Scientist: The site on PatD, the heterocyst frequency control protein from Cyanophyceae, is a largely helical surface where leucine, methionine and tyrosine lie among charged side chains. How does a binder cover the greasy parts while accommodating the charges? We start with a 63-residue minibinder.

Target: MSIDAFRQSYAALHQQLEQFQAIAVQDDPQWMRTSFARIQQDFQQIVQQFDAIDLPHPIPACQTEISKQLRLLGMDVMYLQAARLSTTADNRRSQLLDRVEMLKGFCETVLSAISAEPT

Starting binder: MSRRRRSRRRRRKIRIKIYSLLEIIEEAKKQFRTMDPEDKPDNKDYVSEFIRELRLEIRRLLQ

Here is the predicted structure of the unmutated complex.
Amino acid sequence: MSIDAFRQSYAALHQQLEQFQAIAVQDDPQWMRTSFARIQQDFQQIVQQFDAIDLPHPIPACQTEISKQLRLLGMDVMYLQAARLSTTADNRRSQLLDRVEMLKGFCETVLSAISAEPT
Amino acid sequence: MSRRRRSRRRRRKIRIKIYSLLEIIEEAKKQFRTMDPEDKPDNKDYVSEFIRELRLEIRRLLQ
């Protein structure tokens, strides 16, 4: 088990969330679905790869929240694609972007918690 | 770690996951309920399947 590999995985996840955010602003449905699927896969790999260790607070709580919010982000993507009215689409996109900011915040909390560990 | 401590920790993780899945189901219901009526027909099957899959996941965790 490597703390550097864990850190790199969360830094990559954070970067992918930033890329997804940019794609969502440009309203490209196929790119959004592809980017979301990769984010989901990468998070699942983090959880599986590091499941055997006791992670310090607040990391386990952050991972529970990331899991929940990714499920809801998947629902946001589908609602945005189904929106018929431009005002509905704008509202759905705003909600989606708020959730991405929340997810980035949880990743940042995890990364800060890793950096606070002594040598 | 003792078998008893490991067993309690596993049961706690399962409970946390079930509560999280229930929260997702309730949020999905709330979002559909507050959805513009013109959008509801196009999303009904998706929301039903989304919730159904989460309920199956809960059922598996209870086994």

Colleague: It lays two helices against the site, with Ile24, Ala28, Val47 and Phe50 over the target's stretch from Lys68 to Tyr79 and salt bridges around them. All structures and outcomes here are computed from modelled interfaces, not measured. Each trial is compared with the incumbent, the best design so far.

Scientist: Suppose I24Y, A28I and V47W go into the binder. What happens to binding?

Colleague: It is predicted to weaken greatly. Beforehand, Ile24 rests on the target's Lys68, Arg71 and Leu72, Ala28 on Met75, and Val47 on Tyr79. The variant has no reliable pose. Enlarging all three may crowd the interface, but no single swap can be blamed.

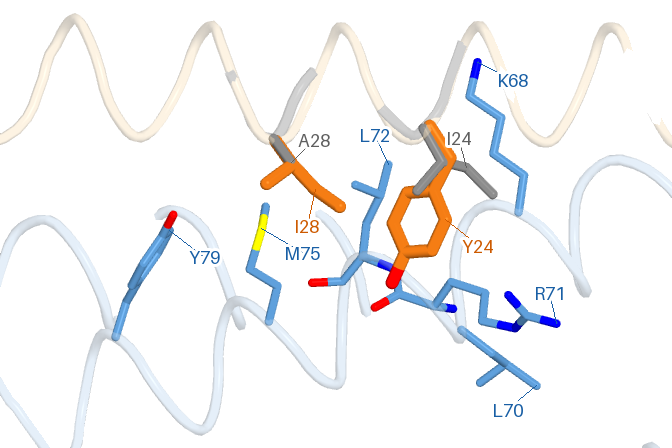
I24Y and A28I, laid onto the earlier pose near target Arg71, Leu72 and Met75, with old side chains gray, new ones orange and target residues blue. In every panel, a dashed line is a polar contact in that particular model; the text follows the consensus of the predictions, so the two can differ.

Scientist: Would M35L, E38L and L54V hurt the binder's grip?

Colleague: Yes, predicted binding weakens. Met35 lies against the target's Tyr79, whereas Leu35 only grazes Thr88 and Arg92. Leu38 settles on Leu85, which Glu38 merely brushes, and position 54 stays marginal to Arg71. Uncovering Tyr79 may cost more than the new packing returns.

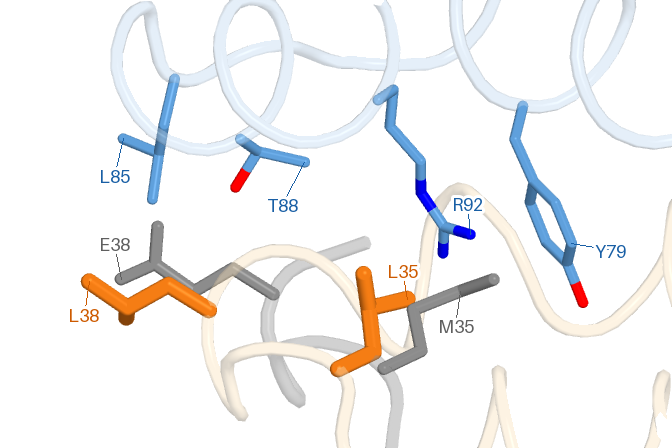
M35L and E38L with target Tyr79, Leu85, Thr88 and Arg92.

Scientist: Imagine a version differing only by I16L, E23Q and D42W. How does its affinity compare?

Colleague: Lower, by prediction. Leu16 loses Ile16's contact with the target's Thr64. Gln23 avoids the like charge of Glu65, but trades a salt bridge to Lys68 for a hydrogen bond. Trp42 gives up the salt bridge to Arg84 and scarcely reaches Ala82. Any of these losses could matter.

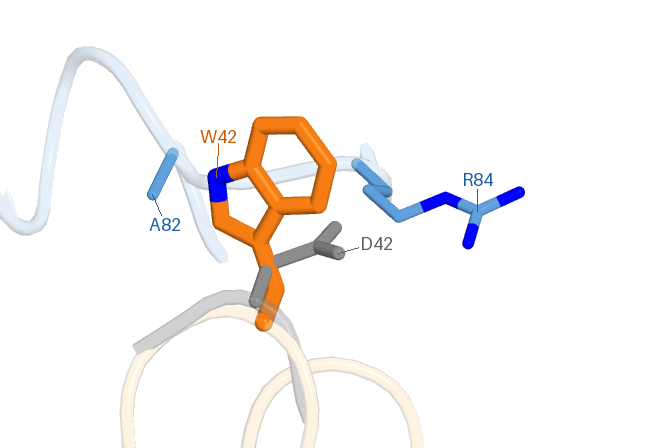
D42W with target Ala82 and Arg84.

Scientist: Suppose we introduce I24V alone?

Colleague: Binding likely improves, and this becomes the incumbent. Valine keeps isoleucine's contacts with the target's Lys68, Arg71 and Leu72 despite having one carbon fewer. The binder's Leu21 and Leu54 now pack on Arg71 and Asp39 hydrogen-bonds to Thr88, though Tyr46 leaves Met75. The smaller side chain may let the helices seat better.

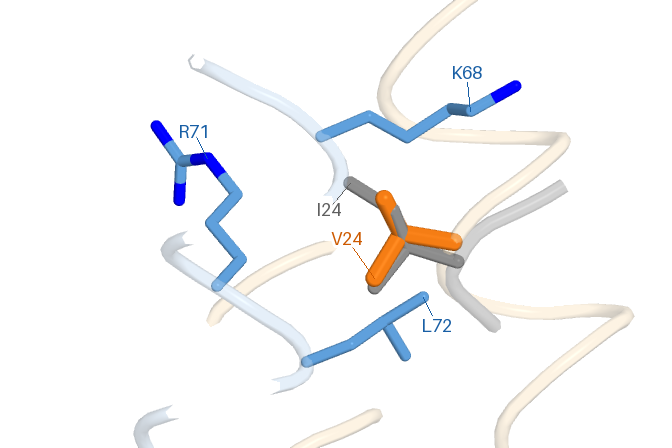
I24V with target Lys68, Arg71 and Leu72.

Scientist: Would A28F loosen the grip?

Colleague: Yes, drastically in the prediction. Ala28 touches the target's Met75; Phe28 adds Met78 and Tyr79, with a backbone hydrogen bond to the latter. Yet the binder's Lys13 loses its hydrogen bond to the Asp51 backbone, and Phe50 leaves Arg71. I infer that the ring wedges the binder out of place, so local gains can mislead.

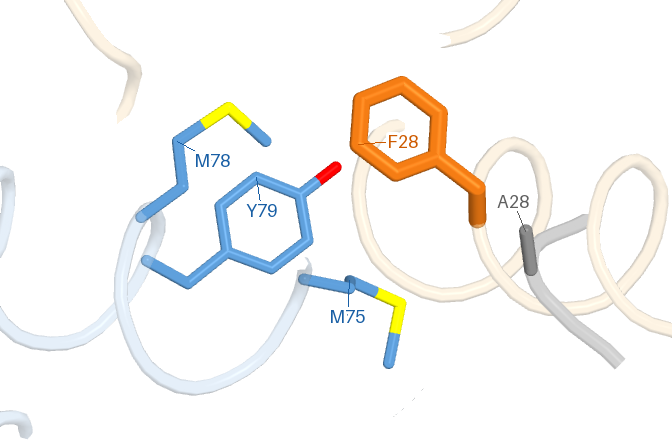
A28F with target Met75, Met78 and Tyr79.

Scientist: How does a version with just D42I compare?

Colleague: Its predicted affinity is roughly unchanged, so the incumbent stays. On the second helix, Asp42's salt bridge to the target's Arg84 gives way to isoleucine packing on that arginine, and Asp39 loses its bond to Thr88. Arginine has a hydrocarbon stem as well as a charge, and either kind of contact seems to serve.

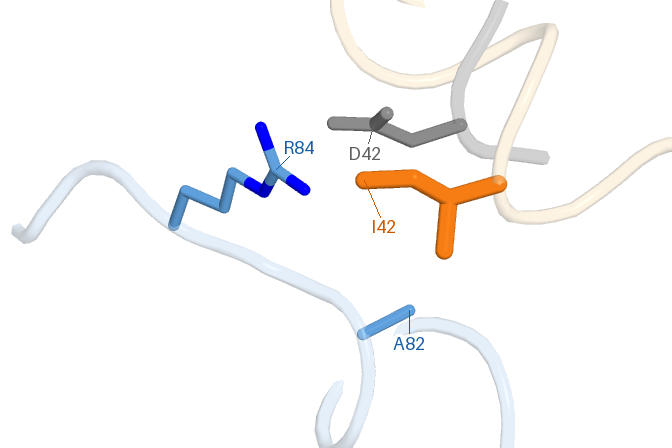
D42I with target Ala82 and Arg84.

Scientist: Suppose D42I comes together with E57F?

Colleague: Binding probably weakens severely. The incumbent's Asp42 and Glu57 pair with the target's Arg84 and Arg71, while the variant finds no dependable pose. Since D42I alone is neutral, E57F is implicated, at least in this pairing. The contacts cannot separate the lost charge from the added ring.

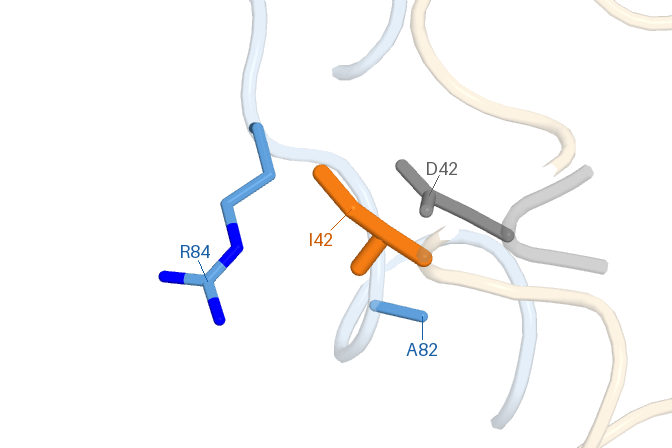
D42I with target Ala82 and Arg84.

Scientist: Would K30E, Y46K and L54Q hurt binding?

Colleague: No, predicted binding improves, and all three carry forward. Gln54 hydrogen-bonds to the target's Arg71, where leucine only packs. Lys46 keeps Tyr46's contact with Met78 but not Ala82, and position 30 has no lasting contact either way. The binder's Ile16 regains Thr64, while the Asp39 bond to Thr88 and Glu57's salt bridge disappear. Glutamine plausibly suits arginine's polar tip, but the credit belongs to the group.

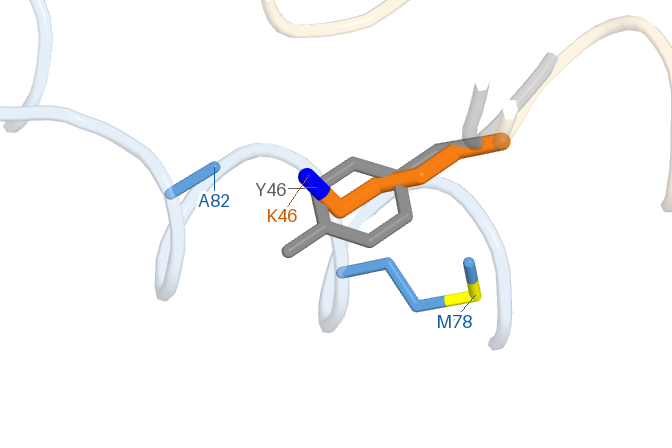
Y46K with target Met78 and Ala82.

Scientist: Imagine the incumbent with Q31L and K46L. How does it compare?

Colleague: Its expected affinity is lower. Gln31 skims the target's Tyr79, Gln95 and Arg99, whereas Leu31 packs on Gln95. Leu46 sits on Met78 as lysine does. The binder's Asp39 recovers Thr88, but Val47 comes off Tyr79, which may outweigh the added greasiness.

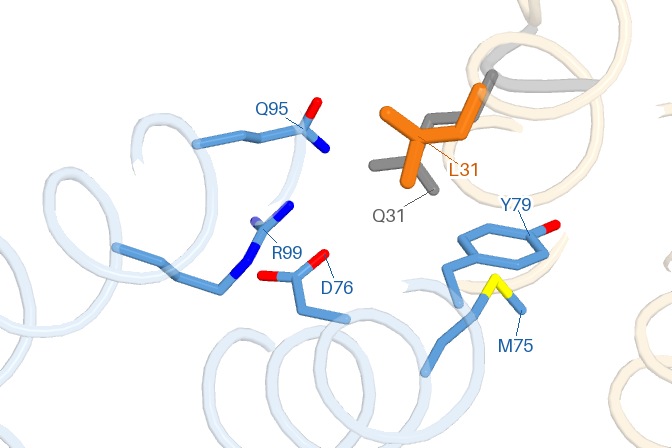
Q31L with target Tyr79, Gln95 and Arg99.

Scientist: Suppose we take Q31T and Q63S?

Colleague: Binding probably weakens. Thr31 packs on the target's Met75 and Tyr79, more closely than glutamine, and Asp39 again bonds to Thr88. The binder's last residue stays clear of the target in both forms. These contacts don't explain the decline.

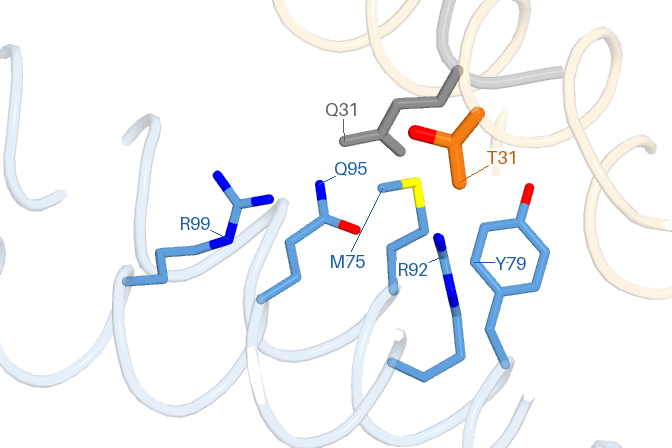
Q31T with target Met75, Tyr79 and Gln95.

Scientist: Would D45K weaken the grip?

Colleague: Yes, it is predicted to. Neither residue at this second-helix position contacts the target steadily, so the interface offers no direct explanation. Turning an acid into a base might be unfavorable at long range against this arginine-rich site, but that is conjecture.

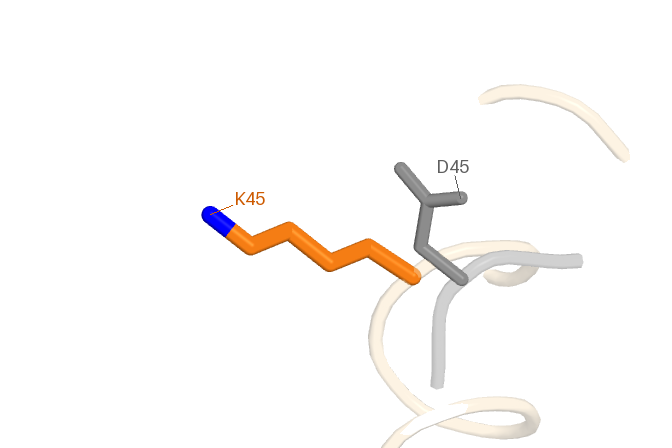
D45K, with no target residue close enough to draw.

Scientist: And a version differing by M1S, L21V and Q31L?

Colleague: Its predicted affinity is far lower. Position 1 stays off the target, and Leu31 now packs on Tyr79, which glutamine only skims. Val21 hardly reaches Arg71, where Leu21 rests. That shortening is a plausible cause, though the swaps are not separated.

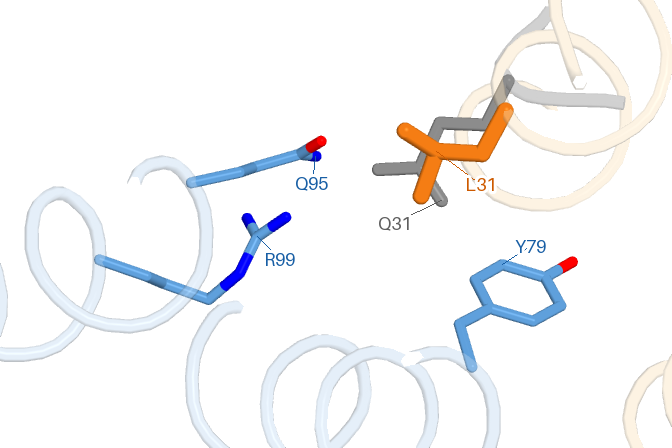
Q31L with target Tyr79, Gln95 and Arg99.

Scientist: Suppose L21H is the only swap?

Colleague: Binding likely falls sharply. Histidine still packs on the target's Arg71, the binder's Ser20 gains a hydrogen bond to it, and Lys17 no longer sits near its like charge. None of that explains the loss. Together with the valine variant, it suggests that position 21 needs leucine's reach and nonpolar shape.

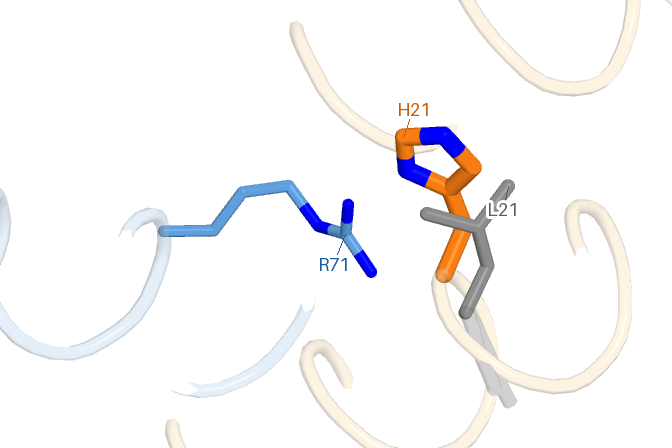
L21H with target Arg71.

Scientist: Would D39E with D42I hurt?

Colleague: No, modelled binding improves, and both join the incumbent. Glu39 keeps aspartate's salt bridge to the target's Arg92 and, being longer, also packs on Thr88. Asp42 by now has no stable contact, whereas Ile42 lies on Ala82 and Arg84. The binder's Gln31 gains a hydrogen bond to Tyr79. D42I is neutral on the earlier design, but here it has no salt bridge to lose, so either swap may contribute.

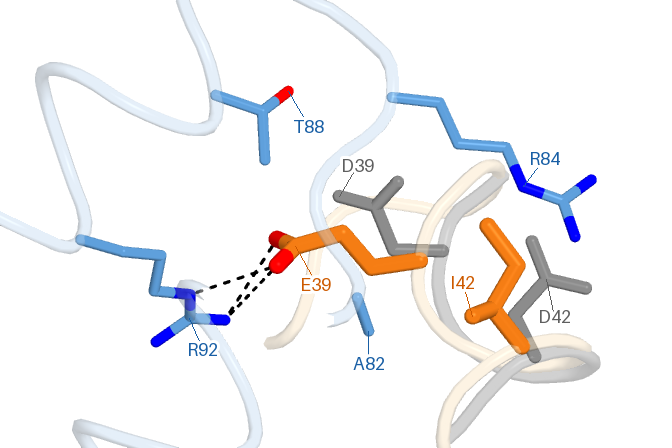
D39E and D42I with target Ala82, Arg84, Thr88 and Arg92.

Scientist: Imagine S20T, E23D and Q31T together. How does affinity compare?

Colleague: It is predicted to be comparable, and the incumbent stays. Thr20 packs on the target's Lys68, which serine only grazes. Asp23 still touches Lys68 but loses both the salt bridge and the proximity to Glu65. Thr31 trades the Tyr79 hydrogen bond for packing. The binder's Glu57 regains Arg71 while Val47 leaves Met75, so gains and losses may cancel.

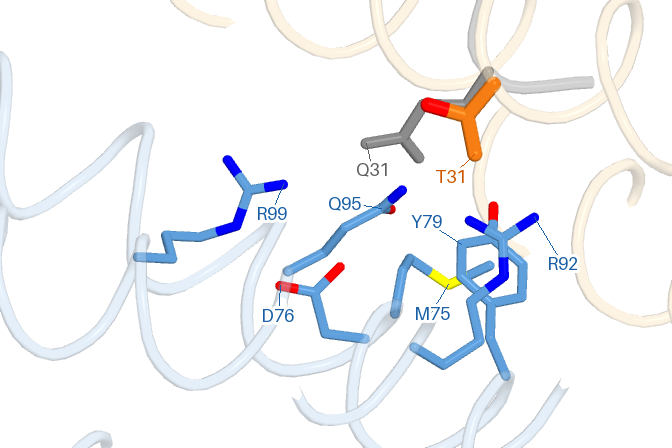
Q31T with target Met75, Asp76 and Tyr79.

Scientist: Suppose E27P and M35F go in?

Colleague: Binding probably weakens greatly. Pro27 keeps glutamate's contact with the target's Leu72, and Phe35 adds Arg92 to methionine's Tyr79. But the binder's Val24 shifts from Arg71 to Leu72, Val47 leaves Met75, and Gln31's hydrogen bond moves from Tyr79 to Asp76. Proline cannot donate a backbone hydrogen bond and may distort the first helix, although the phenylalanine could share the blame.

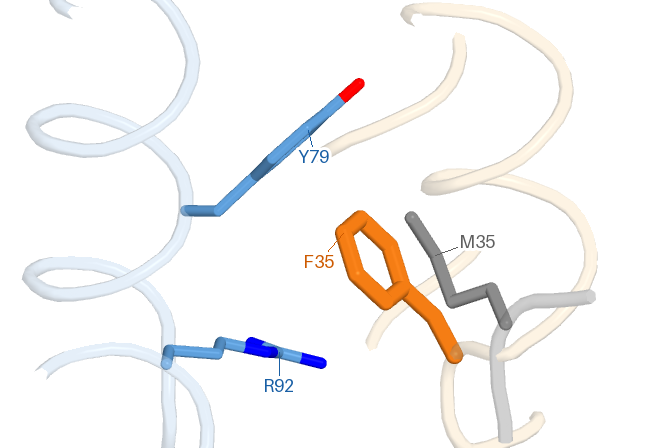
M35F with target Tyr79 and Arg92.

Scientist: Which design comes out best overall?

Colleague: The one carrying I24V, K30E, D39E, D42I, Y46K and L54Q. It is predicted to bind far better than the start, with a confidently modelled interface.

Final binder: MSRRRRSRRRRRKIRIKIYSLLEVIEEAKEQFRTMDPEEKPINKDKVSEFIREQRLEIRRLLQ

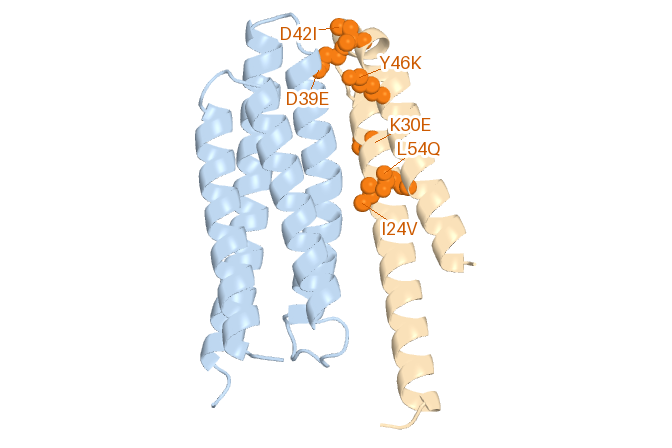
The final complex, with the target pale blue, the binder pale orange and side chains that differ from the start as orange spheres.

Scientist: So what does this target want from a binder?

Colleague: The predictions favor modest side chains at the center: valine at binder position 24 against the target's Lys68 and Arg71, alanine at 28, and Val47 and Phe50 over Met75. Arg71 is met by nonpolar Leu21 and hydrogen-bonding Gln54, and Tyr79 by Gln31, Met35, Asn43 and Val47. At one end, the binder's Arg9 and Lys13 pair with Asp54 and Asp51. At the other, Glu39 pairs with Arg92 and Ile42 covers Ala82 and Arg84. Several of these preferences rest on grouped swaps or unchanged residues.

The predictions disfavor phenylalanine at 28, histidine at 21 and lysine at 45. Less certainly, they argue against enlarging several central residues at once, shortening 21, or placing leucine at 31, phenylalanine at 57 or proline in the first helix. Above all, they favor new contacts that leave the rest of the binder well seated.